The target here, a Prevent-host-death family protein from Streptomyces, poses a mixed chemical problem. Its binding site is a largely helical surface where nonpolar side chains (F77, L80, L84, L87, F88, F93, L104, V107, L108) lie among charged ones (R96, K100, D101, E103). A binder has to cover the first group without leaving the second poorly matched.

The starting binder is a 92-residue helical protein that meets this surface with its second and third helices. L48, M52, M74, M78 and F82 supply much of its packing, and D72 forms a salt bridge with the target's R96. Each variant below changes one or two binder residues in the best design so far. All structures and binding outcomes here are computed, and only experiments could confirm them.

Target sequence: MTYTLTMAADQGIQIADDGVAEVSMTEARAQLTRLIRGVREDGRPGAFTERGERRAYVVTPAMFSRVKGPSEKEKAFSELVHKLDALFQDPEFAARVAEKDPELHEVLEGGAYHLLL

Starting binder sequence: PSEKEKLKEIFEELAEEAVEELRPEVEAFLEEYKGTLSPAQLVKSVILMFYMYVEEKLKELGIEPTEEEIQDLMLIVMSYAFAMVKEFLARQ

Predicted complex (target, then binder):
């Protein structure tokens, strides 16, 4: 048996098998404060349901931070690194580097590094 | 001078500025990682530092390079970054 009703569940809040505290949209307004308090205190997500389907989640700020993924700044940096790395791999660009600075071209290709000794 | 040549002059000026503005950071990086990172990794890292500096300045000036202009920018940045790495290592 994976159920045990809490005081919150006795008032329109149902604890699902996965531990999420569910409230129907019909009960949402009446149970809002209680749901939020339980989410903060029990460390479990809440959810609003409609016809038995979860439509939205209620989470703490800490929970939200864990699921949102990389920041916009982290994404922009990663895209820049990827774009520049692709450019370094482009044979036409590599030829331009070799024409302008053969020594740099050799270093980037993993050749002799004696000029930096 | 053509519009393309004027833009390249701006790239050159910003890269020259980056040499002096980034020197403490680049030299600290090179001192710390010279024995750990490969030569290619050192140079690529400094190139990235230069490119980020120049890109920030271009943004402040309201300049958004095209794909072809980015290649021109990268060639210029790479030249200055590599020169700085060579200068640092020659003093060792």

## Variant 1: S79→L

Problem: Position 79 is on the binder's helix 3, near the target's K100. Would one anticipate the S79→L variant to bind the target less well than the starting design?

Solution: No; better binding is predicted, and L79 is carried forward. S79 hardly meets K100, whereas L79 packs against it. Leucine's larger nonpolar side chain probably covers the lysine's carbon chain better. The pose also shifts, and the binder's K44 gains a salt bridge with the target's D85, so the benefit may not come from position 79 alone.

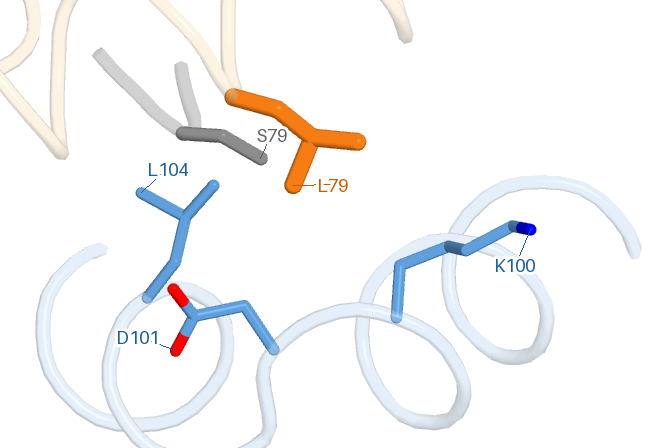
S79→L in close-up, with the old side chain gray, the new one orange and the target's K100, D101 and L104 blue. The close-ups each come from a single predicted structure, whose polar contacts are dashed; only those that persist from model to model count as bonds in the text.

## Variant 2: F82→H

Problem: F82 lies further along helix 3, beside the target's D101 and L104. Does F82→H strengthen or weaken the complex with the target?

Solution: Neither, by prediction; the best design so far stays as it is. F82 packs on D101, E103, L104, V107 and Y113. H82 keeps E103, L104 and Y113, loses V107 and hydrogen-bonds to D101. The new polar contact plausibly offsets the lost packing, even though K86 of the binder gives up its salt bridge with D101.

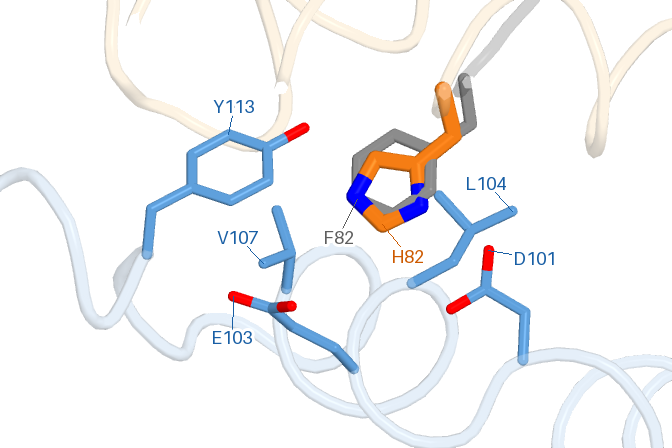
F82→H beside the target's D101, E103, L104, V107 and Y113.

## Variant 3: M74→E with L89→K

Problem: Both substitutions fall on helix 3, M74 near its middle and L89 near the binder's C-terminus. Would you be able to tell whether the pair damages the interface with the target?

Solution: Yes, predicted binding suffers, and neither substitution is kept. M74 packs on the target's L84, L87 and F93, while E74 keeps only L87. L89 trades Y113 for L115 and L116 on becoming lysine. A charged glutamate probably suits that nonpolar patch poorly, but this pair cannot show which substitution does the harm.

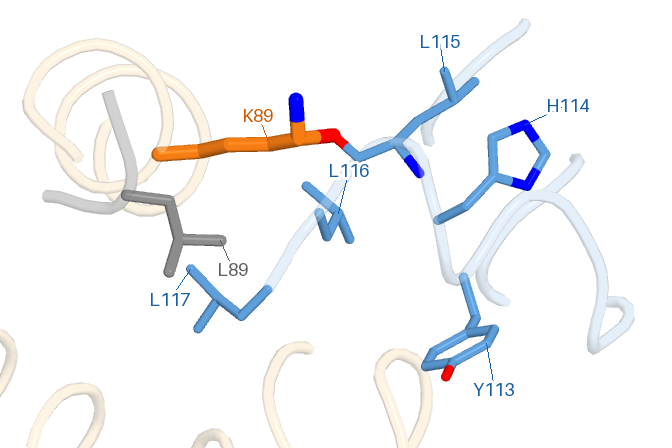
L89→K near the target's Y113, H114, L115, L116 and L117.

## Variant 4: K34→G with L89→K

Problem: K34 is on helix 1, away from the target, and L89→K returns with it. How does this variant fare against the target compared with the best design so far?

Solution: It is expected to fare about equally, so the best design so far is unchanged. Position 34 makes no steady target contact before or after. L89 loses its packing on Y113, and K89 only grazes L116. L89→K is thus tolerated in this setting, which shifts suspicion for the previous result toward M74→E without proving it.

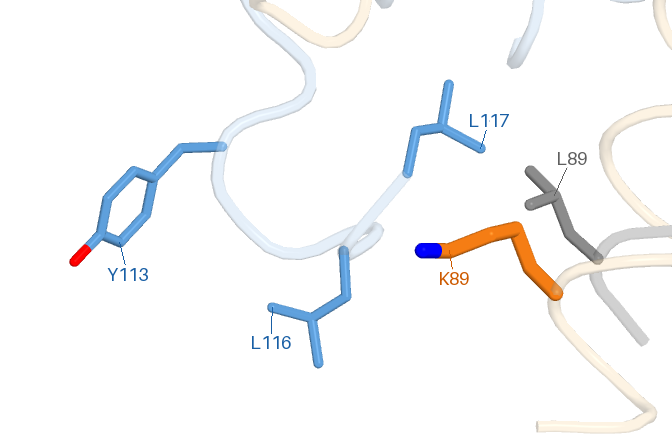
L89→K near the target's Y113, L116 and L117.

## Variant 5: A40→S with F82→R

Problem: A40 is on helix 2, close to the target's V107, and F82 is the helix 3 position already tried as histidine. Does this variant bind the target less well than the best design so far?

Solution: Yes, less well by prediction, and it is set aside. S40 gains a hydrogen bond to the backbone of V107. R82 forms a salt bridge with E103 but retains packing only on L104. The charge pairing may not repay the lost aromatic packing, though the two substitutions are not separated.

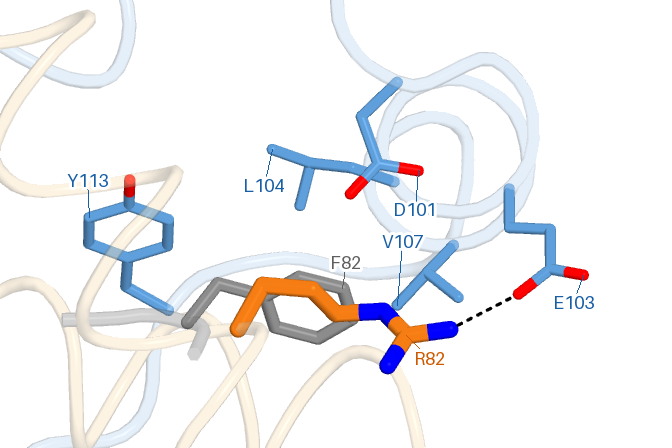
F82→R near the target's D101, E103, L104, V107 and Y113.

## Variant 6: K44→Y with Q71→I

Problem: K44 sits on helix 2 near the target's D85, and Q71 on helix 3 near L87 and F93. Would one anticipate weaker binding than from the best design so far?

Solution: Yes, weaker binding is predicted, and both original residues stay. K44 packs on L84 and L108 and pairs with D85. Y44 instead hydrogen-bonds to D85 and to the backbone of V81, and packs on F88. I71 keeps F93 but loses L87. Losing the salt bridge may contribute, but the pair leaves the cause open.

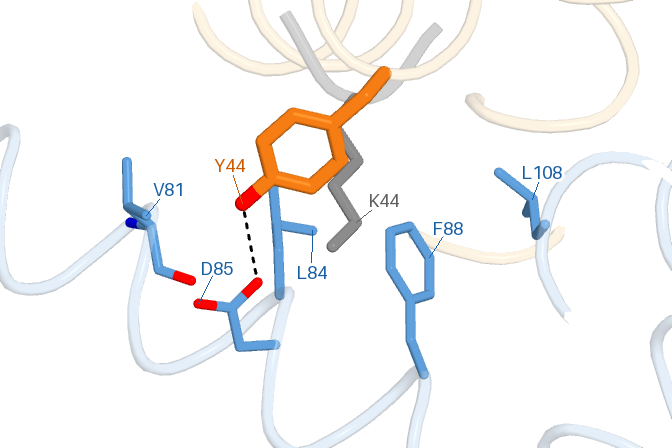
K44→Y near the target's V81, L84, D85, F88 and L108.

## Variant 7: L61→M

Problem: L61 is on helix 2, in a stretch that does not face the target. Does L61→M strengthen or weaken the complex?

Solution: It is predicted to do neither, and L61 remains. Neither side chain makes a steady target contact, and both are nonpolar, which fits the small effect. The binder's P39 does lose its packing on the target's Y113, with no predicted penalty.

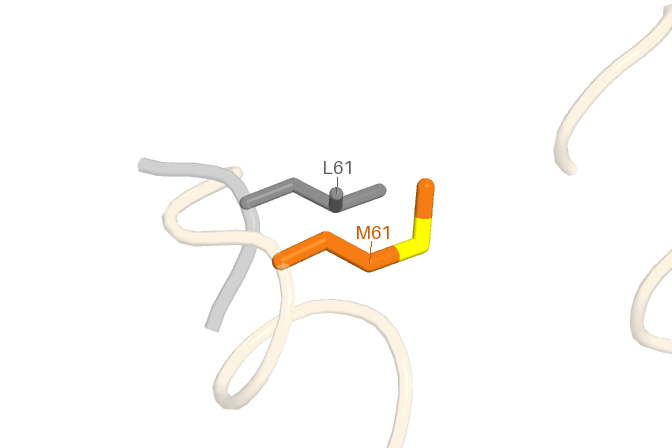
L61→M in close-up, with no target residue near enough to be drawn.

## Variant 8: E9→Q with F82→H

Problem: E9 lies on helix 1, away from the target, and F82→H is tried again alongside it. Would you be able to tell whether this pair damages the interface?

Solution: It likely does not: predicted binding holds, and the best design so far is unchanged. Position 9 has no steady target contact in either form. H82 again hydrogen-bonds to D101 and keeps E103, L104 and Y113, the same exchange of packing for polarity seen with F82→H alone.

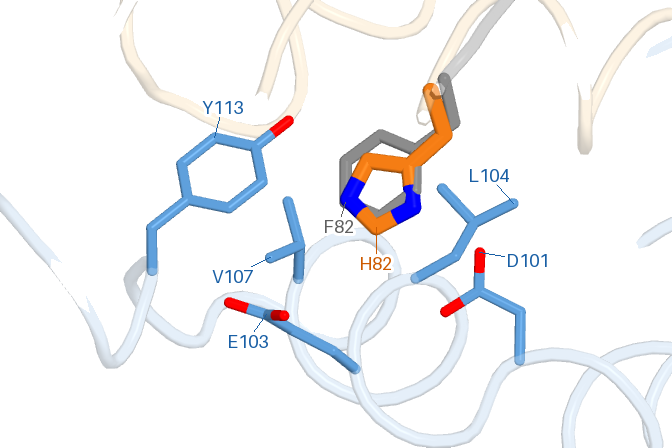
F82→H, here paired with E9→Q, near the target's D101, E103, L104, V107 and Y113.

## Variant 9: K44→F with L48→F

Problem: These positions are one turn apart on helix 2, facing the target's F77 and L80. How does the double variant fare compared with the best design so far?

Solution: It is predicted to fare better, and both phenylalanines are carried forward. K44 gives up its salt bridge with D85, but F44 packs on F77, L80, V81, L84 and Y113. L48 touches F77, L80 and V81; F48 meets K73, A76, F77 and L80. Large aromatic side chains appear to suit this mostly nonpolar patch, though the pair does not apportion the gain.

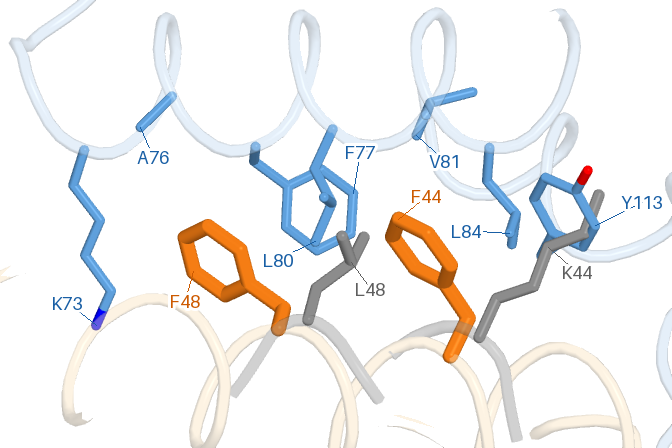
K44→F and L48→F near the target's K73, A76, F77, L80, V81, L84 and Y113.

## Variant 10: F44→H with I70→V

Problem: F44 is one of the new helix 2 residues, and I70 sits at the edge of the interface on helix 3. Does this variant bind the target less well than the best design so far?

Solution: Yes, far less well by prediction, so F44 and I70 stay. H44 packs only on L84 and L108, losing F77, L80, V81 and Y113. V70, like I70, barely meets K83. Histidine's greater polarity may fit the nonpolar patch less well, although the substitutions were made together.

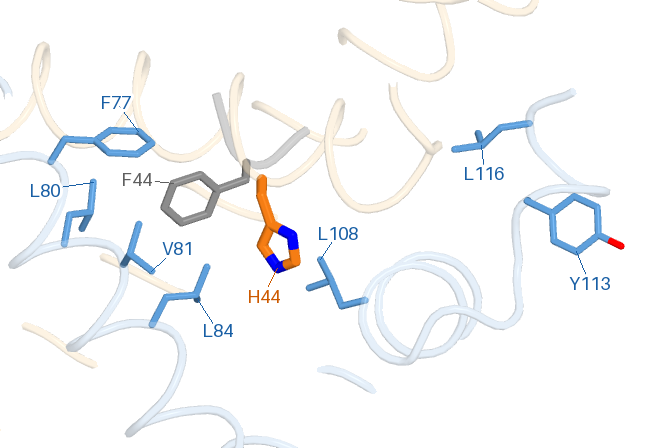
F44→H near the target's F77, L80, V81, L84, L108, Y113 and L116.

## Variant 11: K86→Y

Problem: K86 is on helix 3, near the target's acidic D101 and E103. Would one anticipate the K86→Y variant to bind less well than the best design so far?

Solution: Yes, much weaker binding is predicted, and K86 is retained. Its salt bridge with D101 disappears, and Y86 packs on E103 instead. Losing a positive charge beside two acids is a plausible cause, but not a full one: F82→H also cost this salt bridge, without a predicted penalty.

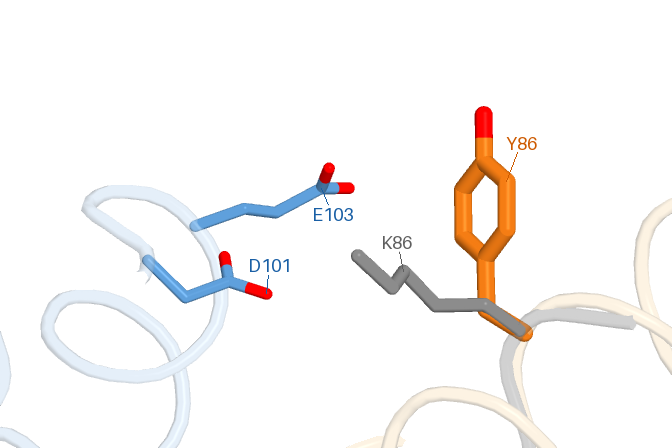
K86→Y near the target's D101 and E103.

## Variant 12: F48→V with F82→H

Problem: F48 faces the target from helix 2 and F82 from helix 3. Does changing both strengthen or weaken the complex?

Solution: It weakens it, by prediction, and both phenylalanines stay. V48 packs only on F77, losing K73, A76 and L80, and F44 also loses F77 and L80. H82 makes its familiar hydrogen bond to D101. The smaller valine probably fills less of the patch, but the pair does not isolate its effect.

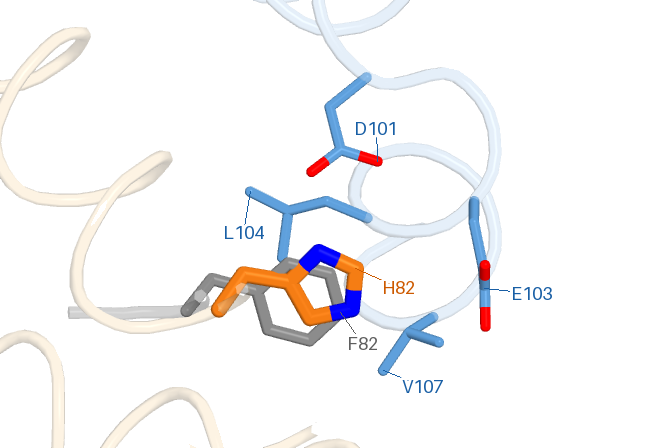
F82→H, here paired with F48→V, near the target's D101, E103, L104 and V107.

## Variant 13: F48→N

Problem: Here F48 changes alone, to a smaller, polar residue. Would you be able to tell whether F48→N damages the interface?

Solution: Yes, predicted binding suffers badly, and F48 is kept. N48 still packs on F77 and L80 but loses K73 and A76. With no other substitution present, the effect belongs to this position. A small polar side chain is likely a poor replacement for an aromatic one on this patch.

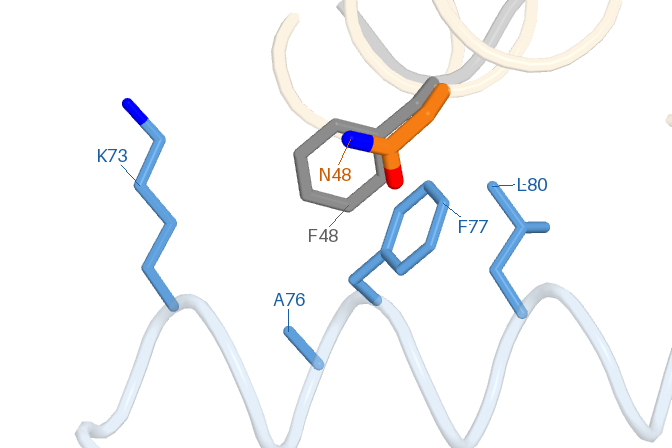
F48→N near the target's K73, A76, F77 and L80.

## Variant 14: F44→K with L79→S

Problem: This variant restores the starting residues at two positions, one on helix 2 and one on helix 3, while F48 remains. How does it fare against the target?

Solution: It is predicted to fare far worse, so F44 and L79 stay. K44 packs on F88 and L108 in place of F44's five partners, and S79 barely meets K100. Both changes remove nonpolar bulk, a likely handicap here. The pose shifts too, so the loss cannot be divided between them.

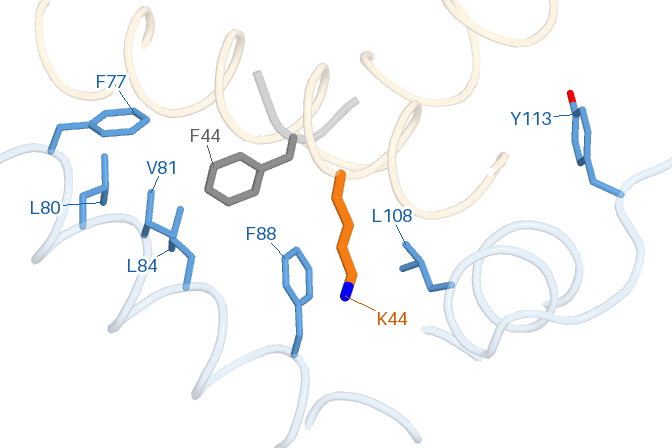
F44→K near the target's F77, L80, V81, L84, F88, L108 and Y113.

## Variant 15: S45→H with F48→V

Problem: S45 is beside F44 on helix 2, at the edge of the contact, and F48 again becomes valine. Does this variant bind less well than the best design so far?

Solution: Yes, less well by prediction, and neither substitution is kept. H45 gains packing on F77, while V48 keeps F77 and L80 but loses K73 and A76. F44 also lets go of F77 and L80. Valine's smaller size may again be costly, though S45→H could share the blame.

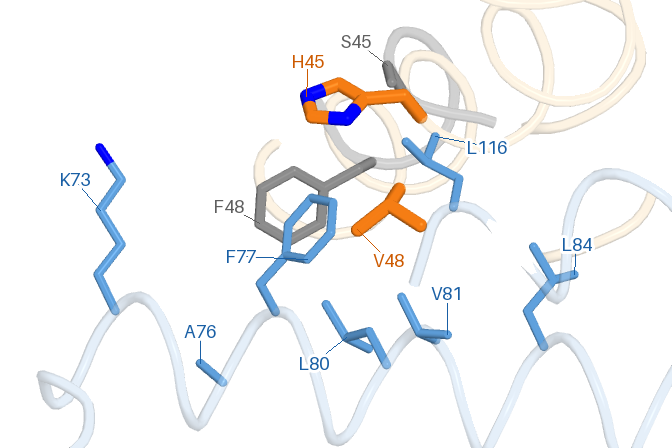
S45→H and F48→V near the target's K73, A76, F77, L80, V81, L84 and L116.

## Variant 16: I70→V with F82→N

Problem: Both positions are on helix 3, I70 at the interface edge and F82 beside D101. Would one anticipate weaker binding than from the best design so far?

Solution: Yes, weaker binding is predicted, and the best design so far stands. Position 70 barely meets K83 either way. N82 hydrogen-bonds to D101 but packs only on L104, losing E103 and V107. Asparagine, unlike histidine, has no aromatic ring to preserve packing, which may explain the loss if position 82 is responsible.

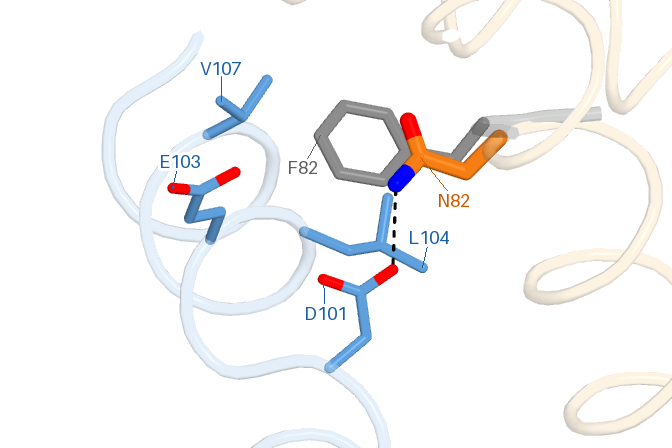
F82→N near the target's D101, E103, L104 and V107.

## Variant 17: F48→T with Q71→E

Problem: F48 is on helix 2, and Q71 is on helix 3 near the target's R96 and D90. Does this pair strengthen or weaken the complex?

Solution: It weakens it, by prediction, and both original residues remain. T48 keeps F77 and L80 but loses K73 and A76. E71 gains a salt bridge with R96, yet loses F93 and places its negative charge near D90. Lost bulk and like-charge repulsion are both plausible causes, and this variant cannot separate them.

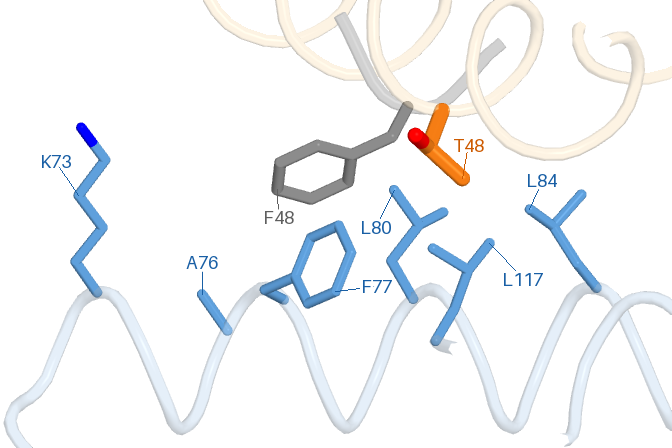
F48→T near the target's K73, A76, F77, L80, L84 and L117.

## Variant 18: L37→M

Problem: L37 is in the loop before helix 2, near the target's L116. Would you be able to tell whether L37→M damages the interface?

Solution: It likely does not; predicted binding holds, and L37 stays. Both side chains pack on L116. Leucine and methionine are both nonpolar and similar in size, so the near-equal result is unsurprising.

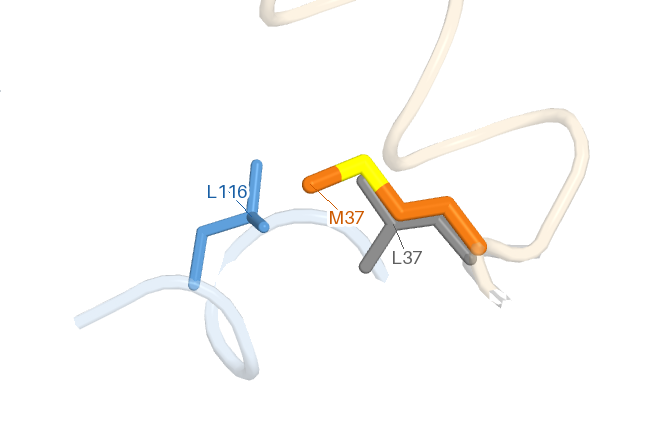
L37→M near the target's L116.

## Variant 19: M78→V with K86→S

Problem: M78 is at the center of helix 3's contact surface, and K86 lies two turns further on. How does this variant fare compared with the best design so far?

Solution: It is predicted to fare far worse, and both substitutions are dropped. M78 packs on L84, F88, F93, V97 and L104; V78 keeps only L104. S86 makes no steady contact, so the salt bridge with D101 is gone. Lost bulk and lost charge may both matter, but their shares are unknown.

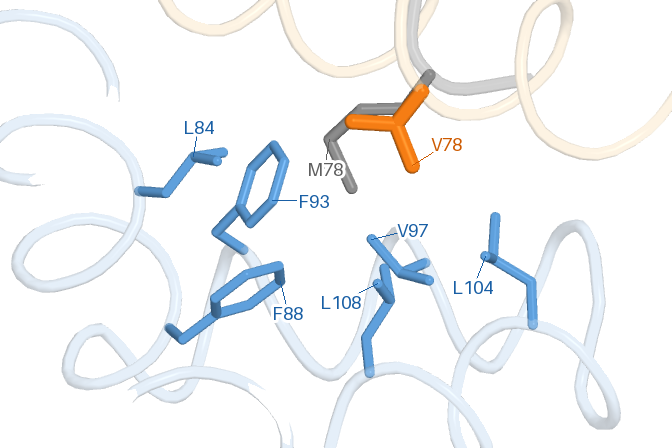
M78→V near the target's L84, F88, F93, V97, L104 and L108.

## The final design

The overall best is the variant 9 design, which carries S79→L, K44→F and L48→F. It is predicted to bind far better than the starting design.

Final binder sequence: PSEKEKLKEIFEELAEEAVEELRPEVEAFLEEYKGTLSPAQLVFSVIFMFYMYVEEKLKELGIEPTEEEIQDLMLIVMLYAFAMVKEFLARQ

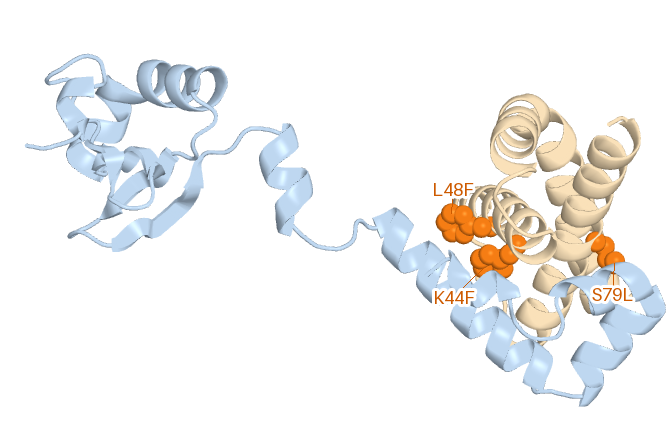
The whole final complex, with the target pale blue, the binder pale orange and the side chains that differ from the start as orange spheres.

## What this target wants from a binder

The predictions favor large nonpolar side chains across the target's helical patch. Binder position 48 gives the clearest lesson: phenylalanine suits F77, L80 and their neighbors, and asparagine alone is strongly disfavored. Valine and threonine also fare worse there, though only in pairs. Position 44 seems to want phenylalanine as well; tyrosine, histidine and lysine all appear in weaker variants, but never alone.

On helix 3, leucine at 79 suits K100, with the caveat of a shifted pose. Position 82 accepts phenylalanine or histidine, while arginine and asparagine appear only in weaker pairs. Methionine at 74 and 78 covers nonpolar residues, and glutamate at 74 or valine at 78 is best avoided, with some doubt because each was tried in company. Glutamine at 71 is a cautious choice for the same reason.

Charge matters at the rim. Lysine at 86 faces D101 and E103, and replacing it with tyrosine alone is predicted to be very costly. D72 pairs with R96 and is worth keeping, although no variant tests it. Positions 37 and 61 tolerate a leucine-to-methionine swap, so they offer little leverage. Above all, the predictions caution against trading broad packing for a single polar contact, unless, as with histidine at 82, much of the packing survives.